Let us begin with a histidine. It sits on a helix of our target, a four-helix bundle protein from the Parcubacteria group, and in the starting model the CDR2 of a nanobody lay right against it. Elsewhere on the site were acidic side chains, several leucines and a loop carrying a tryptophan.

Here is the target: MDAQKTANSEKYHERLHRVMDEYVHLVYDVSRSFPKEEQYGATSQLRRASLSIILNYVEGYARQRTAVHKNFLEISYGSLKESSYLTTFACSEKWLLKNDLAHLQVLEGEIGAMLWGILRNM

And here is the nanobody we started from: QVQLVESGGGLVQAGDSLRLSCAASGLISDIQRMGWFRQAPGREREFVASIHVSIGSTYGTDSVKGRFAISRDNAKNTMYLQMNSLKPEDTAVYYCAARLKSTTDPEFGYWGQGTQVTVSS

Backbone model:
């Protein structure tokens, strides 16, 4: 593999990792205001789903076999969809403002597009 | 216990730029999120842009995306709104707002007095 192609792939990977990290931190920040009774409910579920996006992404790149790698990226993509529903649900419950949801949705869309870009070429 | 003071408004021509400032004082270590809102005559106050203070993550509405940029100078405890390619429909009173970490209310609880931006055609 030539050095330029490897360097470009690493920049794509670094960017996606950075956006996933930003998203998870934002979820943890906004979920601080969720009702206390949701501590082991929606708050826990959202935080777990959002963290699973980056954790499965990272684990996929640690695997040697392409089919196994792809499976982890598909799980990452599924976790993104779970997280997206939960943020929308939180907004419908008025635990999040619409502008906070819109902020999260921009990041969710960017992650989704980049994950799909990887998955469609595997 | 947070005070917010906007500055930088004025009268400009369409296509011009302005930079608004919002200086924060008081219990500023507890600020979770800061934002800009605007209110044109006869309209409801609307969200423009926000920044999450600790992580630096920013968001702006579609109508200002690509034209306005929100930023913060942590050392000066000052938030900025850089407004480029101004249009007559951007004419409004612009308000700075803040939300604390310690509240369970998602709404912004602290507001400045506003600064007028007028964009003539």
């Amino acid at each position: 593999m030539d050095a330029q192609k490897t360097a470009n792939s690493e920049k794509y990977h670094e960017r996606l990792h950075r956006v996933m990290d930003e998203y998870v931190h934002l979820v943890y920040d906004v979920s601080r205001s969720f009702p206390k009774e949701e501590q082991y409910g929606a708050t826990s579920q959202l935080r777990r789903a959002s963290l699973s996006i980056i954790l499965n992404y990272v684990e996929g790149y640690a695997r040697q076999r392409t089919a196994v790698h792809k499976n982890f990226l598909e799980i990452s993509y599924g976790s993104l969809k779970e997280s997206s529903y939960l943020t929308t649900f939180a907004c419908s419950e008025k635990w999040l403002l619409k502008n906070d949801l819109a902020h999260l949705q921009v990041l969710e869309g960017e992650i989704g597009a980049m994950l799909w870009g990887i998955l469609r070429n595997m | 216990q947070v005070q917010l003071v906007e500055s930088g408004g004025g009268l400009v021509q369409a296509g011009d730029s302005l930079r608004l400032s919002c200086a924060a004082s008081g219990l500023i270590s507890d600020i979770q999120r800061m934002g800009w809102f605007r209110q044109a005559p006869g309209r409801e106050r609307e969200f423009v842009a926000s920044i999450h203070v600790s992580i630096g993550s920013t968001y702006g509405t579609d109508s200002v995306k690509g034209r306005f940029a929100i930023s913060r100078d942590n050392a000066k405890n000052t938030m900025y709104l850089q407004m480029n390619s101004l249009k007559p429909e951007d004419t409004a009173v612009y308000y700075c707002a803040a939300r604390l970490k310690s509240t369970t209310d998602p709404e912004f609880g602290y507001w400045g007095q506003g600064t007028q931006v007028t964009v003539s055609s």

Nothing was tested at the bench; every structure and every change in binding was a model's prediction. Residues are numbered sequentially along each chain, without an antibody scheme. At each step, replacements were made in the best design so far, which I will call the baseline.

## Step 1: Q32D

We start in CDR1, with Q32D. The binder's glutamine rested against target D29 and hydrogen-bonded to both its side chain and its backbone.

Predicted binding was weaker, so the glutamine stayed. The new aspartate found no stable contact with the target. It had no amide with which to donate hydrogen bonds, and it brought a negative charge close to another one, which probably explains the loss.

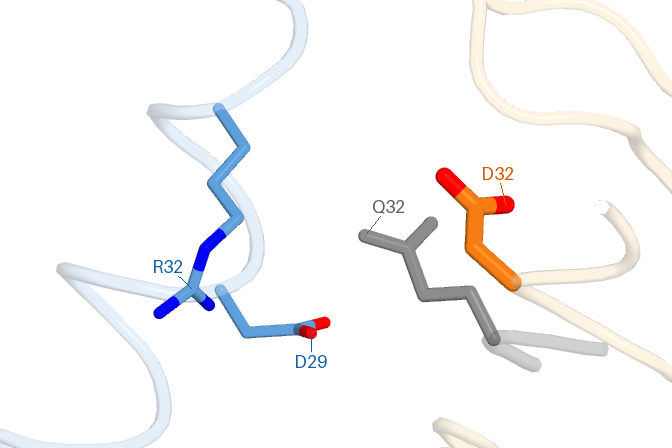
Q32D beside target D29 and R32, with the old side chain in gray, the new one in orange and the target's residues in blue. Dashes in these pictures mark polar contacts in a single prediction; the text counts only contacts that most of the models share.

## Step 2: S57H and Y59F

Next came a pair in CDR2, S57H and Y59F. The serine lay against target E22 and hydrogen-bonded to it and to H103, our opening histidine. The tyrosine covered target A102, H103 and V106.

The modelled interface deteriorated sharply, and both replacements were dropped. The nanobody could no longer be placed with confidence, so I have no new contacts to describe. Histidine may have been too large for the serine's space, but this step could not separate the two changes.

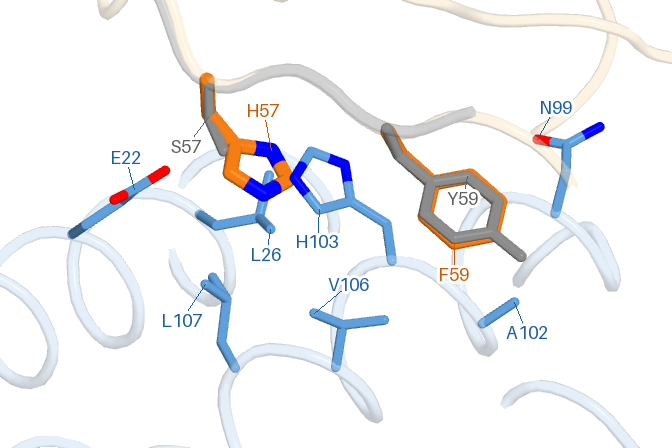
S57H and Y59F laid onto the earlier design's pose, among target E22, L26, A102, H103 and V106.

## Step 3: I55M

What about I55M? The binder's isoleucine sat on target H25 and L26, and methionine offered a longer, unbranched hydrophobic chain.

This variant was inferior by the score, and the baseline stood. Methionine kept those contacts and also reached target E22, while binder Q32 lost its hydrogen bond to the side chain of target D29. Perhaps the extra reach did not repay the cost of ordering a more flexible residue.

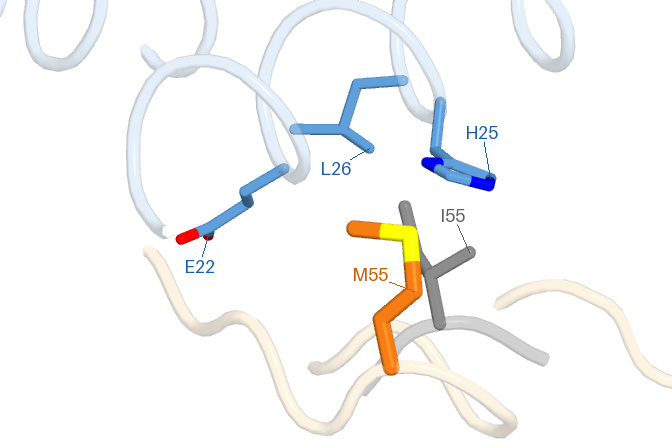
I55M with target E22, H25 and L26.

## Step 4: S57T

S57T added just a methyl group to the serine that hydrogen-bonded to target E22 and H103.

The nanobody was predicted to bind far more weakly, and serine was retained. No reliable pose emerged. Since threonine still has a hydroxyl, my inference is that the position was cramped, and that the branch either clashed or turned the hydroxyl away from its partners.

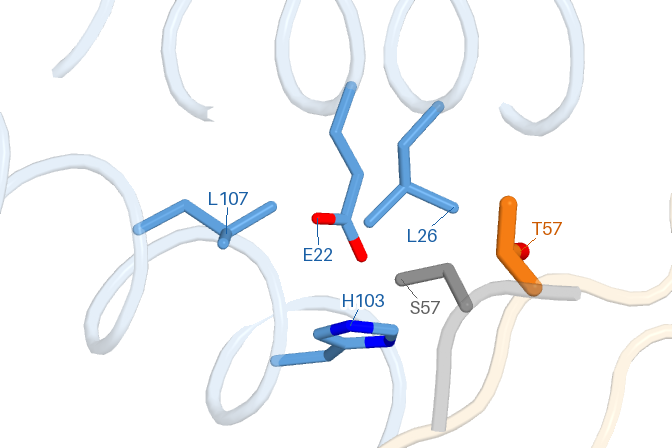
S57T among target E22, L26, H103 and L107.

## Step 5: E107W

Over in CDR3, E107W put a large aromatic ring in place of a glutamate that leaned on target L97.

Predicted binding was much weaker, so the glutamate remained. The model settled on no trustworthy arrangement of the complex, which leaves the cause open. Tryptophan beside leucine sounds reasonable, but the loop may have had no room for it.

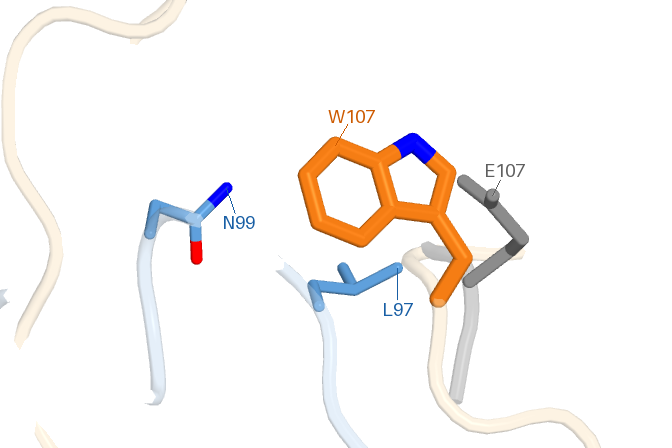
E107W superimposed on the earlier design's pose, near target L97 and N99.

## Step 6: H52W

Back in CDR2, the replacement was H52W. The binder's histidine touched target L26 and hydrogen-bonded to target D29.

The modelled interface improved, and this became the baseline. Tryptophan spread across target L26, D29, V30 and H103, forming a hydrogen bond with that histidine. Nearby, binder R33 gained a hydrogen bond to target N99, and binder I55 came against target D29, although binder Q32 lost its bond to that aspartate's side chain. The larger ring probably filled a partly hydrophobic space between the target's helices that histidine had left open.

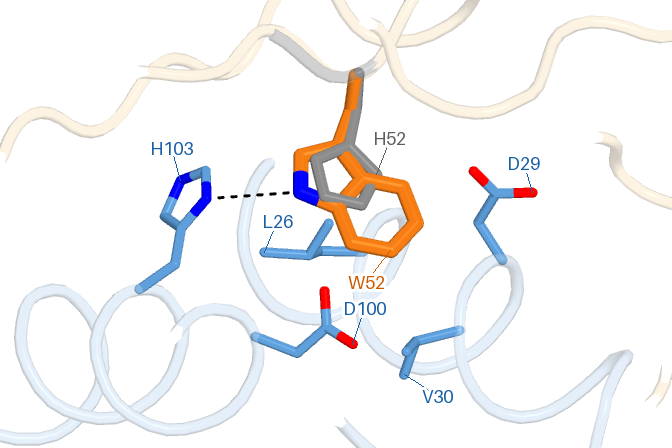
H52W with target L26, D29, V30, D100 and H103.

## Step 7: Y59V

With W52 in place, Y59V exchanged the ring lying over target A102, H103 and V106 for a short, branched side chain.

By the score, the result was far inferior, and it was discarded. Valine reached only target H103, and binder I55 lost touch with target D29. Hydrophobic character alone was apparently insufficient without the reach to cover this stretch of helix.

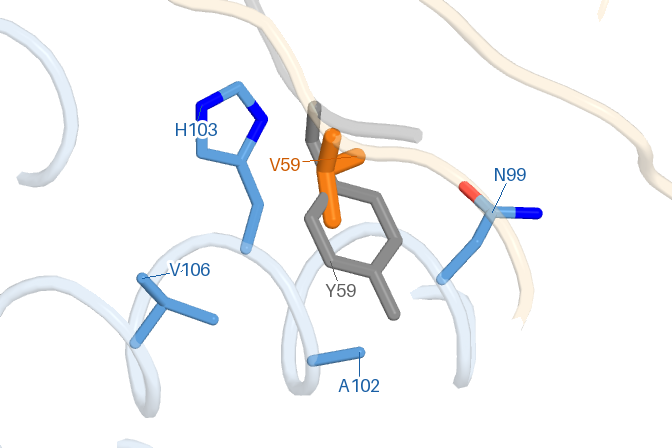
Y59V facing target N99, A102, H103 and V106.

## Step 8: S50T

S50T changed a CDR2 serine that only grazed target H103.

Predicted binding was essentially unchanged, and the baseline kept its serine. Threonine made the same glancing contact, while binder I55 slipped away from target D29. At this serine, it seems, an extra methyl group fitted but found nothing useful to do.

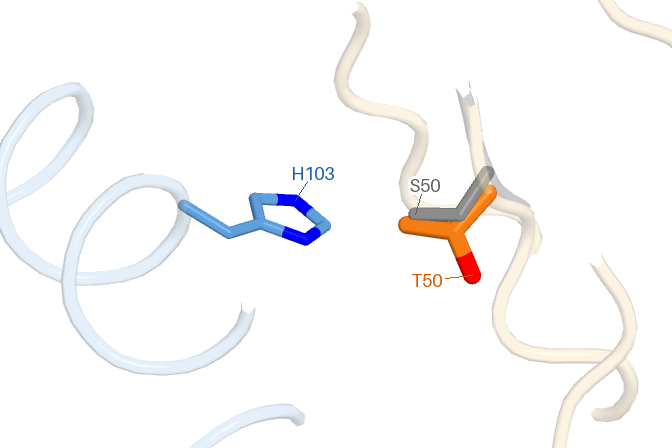
S50T next to target H103.

## Step 9: T58I and E107D

Then T58I and E107D arrived together. The threonine hydrogen-bonded to target H103 through its own backbone, and the glutamate lay against target L97.

The variant was about level by the score, and neither replacement was carried forward. Isoleucine preserved the hydrogen bond, as you might expect of a main-chain interaction. The shorter aspartate only brushed target L97, and the contact between binder I55 and target D29 disappeared. Unless their effects cancelled, neither change mattered much.

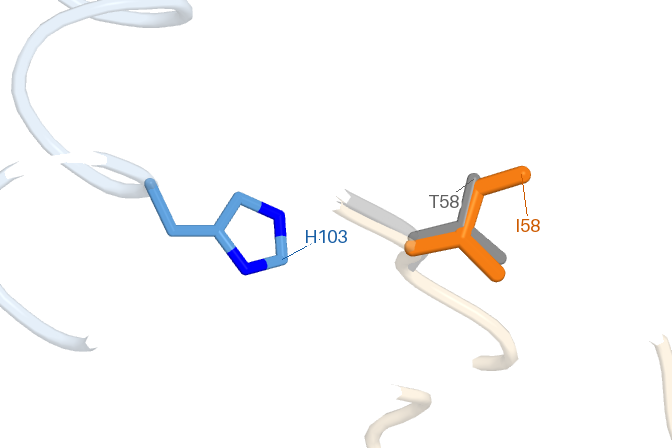
T58I alongside target H103.

## Step 10: S57V and F108I

Now consider S57V with F108I. The serine's hydrogen-bond partners were target E22 and H103, while the phenylalanine, in CDR3, rested on target L97.

The modelled interface deteriorated badly, leaving the baseline as it was. There was no dependable pose to inspect. Valine has threonine's branch and lacks its hydroxyl, so trouble at binder position 57 would fit what we saw earlier, though losing the aromatic ring at 108 may also have contributed.

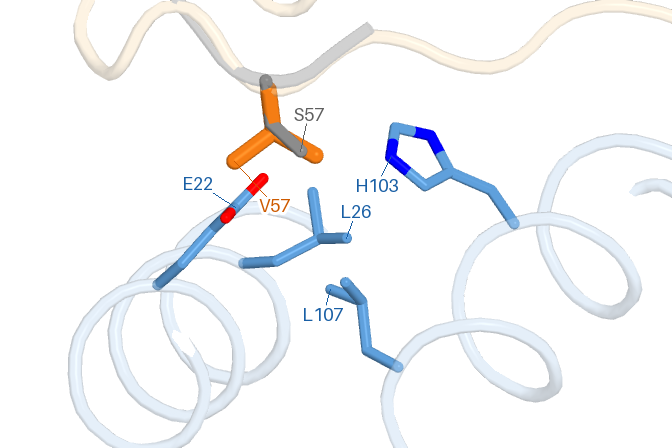
S57V laid onto the earlier design's pose, with target E22, L26, H103 and L107.

## Step 11: S57N and P106Y

S57N offered target E22 and H103 an amide in place of a hydroxyl. With it came P106Y, replacing a CDR3 proline that nestled against the target's loop at W95, L96 and L97.

This pair was predicted to bind much more weakly and was set aside. Again the nanobody's placement was uncertain. Asparagine may have been too bulky, or removing proline may have disturbed the shape of CDR3; we cannot assign the blame.

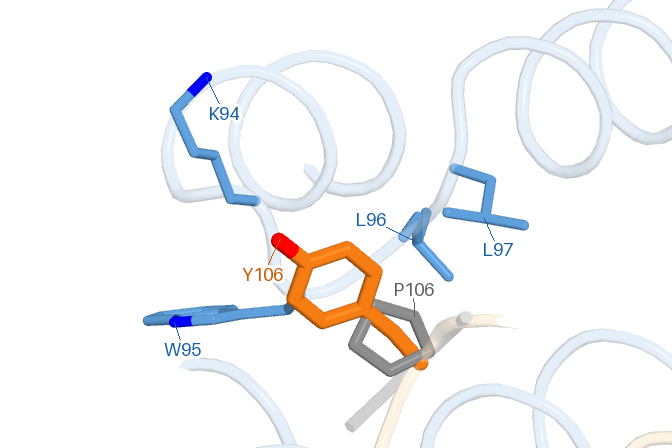
P106Y superimposed on the earlier design's pose, beside target K94, W95, L96 and L97.

## Step 12: R33K

In CDR1, R33K traded one positive residue for another. The arginine lay against target D100, formed a salt bridge with it and hydrogen-bonded to target N99.

Predicted binding was stronger, and K33 joined W52 in the baseline. Lysine kept both the salt bridge and the hydrogen bond but gave up the close packing against target D100, and binder I55 parted from target D29. The contacts do not explain the gain. Possibly the slimmer side chain delivered its charge with less crowding.

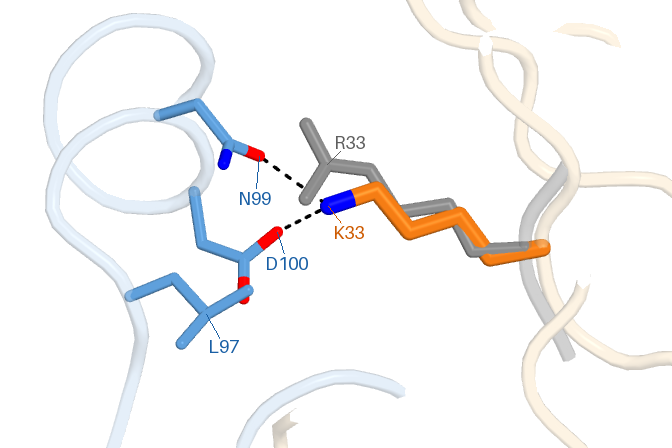
R33K near target L97, N99 and D100.

## Step 13: S54R and F108Y

S54R lengthened a CDR2 residue that scarcely reached target D29, and F108Y added a hydroxyl to the ring resting on target L97.

The variant was predicted to bind more tightly, so both replacements entered the baseline. Arginine formed a salt bridge with target D29, tyrosine stayed on target L97, and binder K33 lost its hydrogen bond to target N99. The new charge pair is an appealing explanation on this acidic surface, but neither replacement was tried alone, so the credit belongs to the pair.

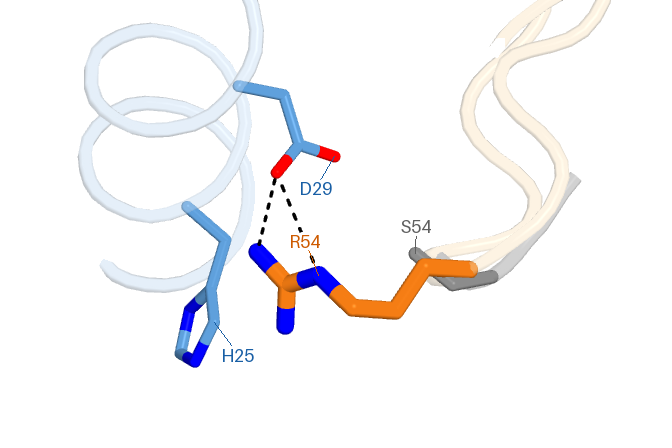
S54R with target H25 and D29.

## Step 14: T104S

T104S removed a methyl group from a CDR3 threonine in faint contact with target S33 and F34.

The modelled interface held about steady, and the threonine was kept. Serine skimmed only target S33. This position probably lay too near the rim for so small a change to register.

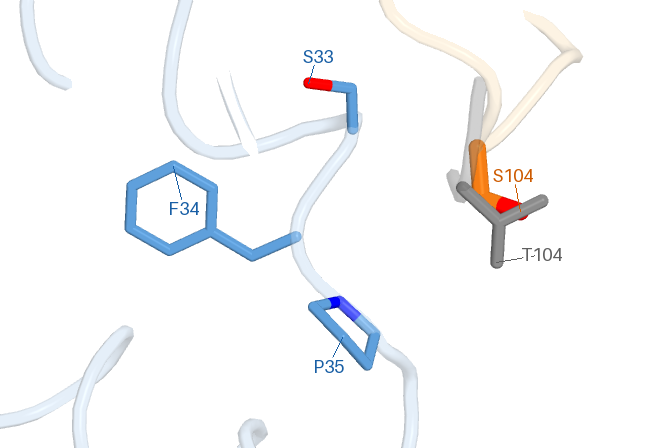
T104S beside target S33, F34 and P35.

## Step 15: Y59A

Y59A put a methyl group where the binder's tyrosine spanned target A102, H103 and V106.

Predicted binding weakened, and tyrosine remained. Alanine touched only target H103, although binder R99 picked up a hydrogen bond to target S33. As with valine, lost coverage of the helix was the likely cause. The setback was smaller than valine's, but the baselines differed, so I would not rank the two residues on that evidence.

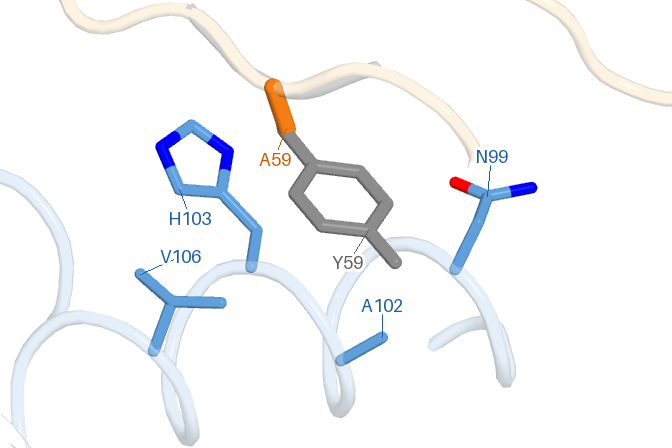
Y59A facing target N99, A102, H103 and V106.

## What the target asks of a binder

The best design was the one from step 13, carrying R33K, H52W, S54R and F108Y. It was far superior to the start by the score, and its interface was predicted with confidence.

Here is its sequence: QVQLVESGGGLVQAGDSLRLSCAASGLISDIQKMGWFRQAPGREREFVASIWVRIGSTYGTDSVKGRFAISRDNAKNTMYLQMNSLKPEDTAVYYCAARLKSTTDPEYGYWGQGTQVTVSS

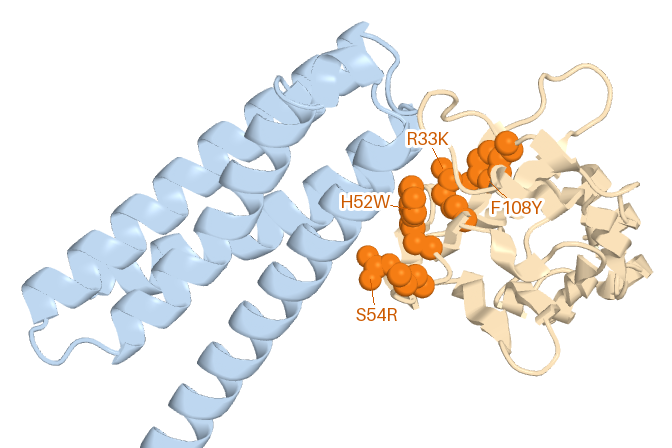
The whole final complex, with the target in pale blue, the binder in pale orange and the side chains that differ from the start as orange spheres.

So what should you take home? The predictions favored an interface built around CDR2, with large aromatic side chains on the helices: tryptophan at binder position 52 over target L26, D29 and V30, and tyrosine at 59 over target A102, H103 and V106. Between them in the sequence, they preferred isoleucine to methionine at 55, and a small serine at 57, bonded to target E22 and H103.

Around that core, the favored design met the target's acids with donors and positive charges. Binder Q32 and R54 engaged target D29, while binder K33 and R99 paired with target D100. In CDR3, P106 lay on the target's W95 to L97 loop, with an aromatic residue at binder position 108 against that same L97. The changes tried at binder positions 50, 58 and 104 made little difference.

As for what to avoid in the binder, the predictions argued against an acid at 32, a short side chain at 59 and tryptophan at 107. Above all, they favored leaving S57 alone: every variant that replaced it, even with just a threonine, was predicted to bind far more weakly.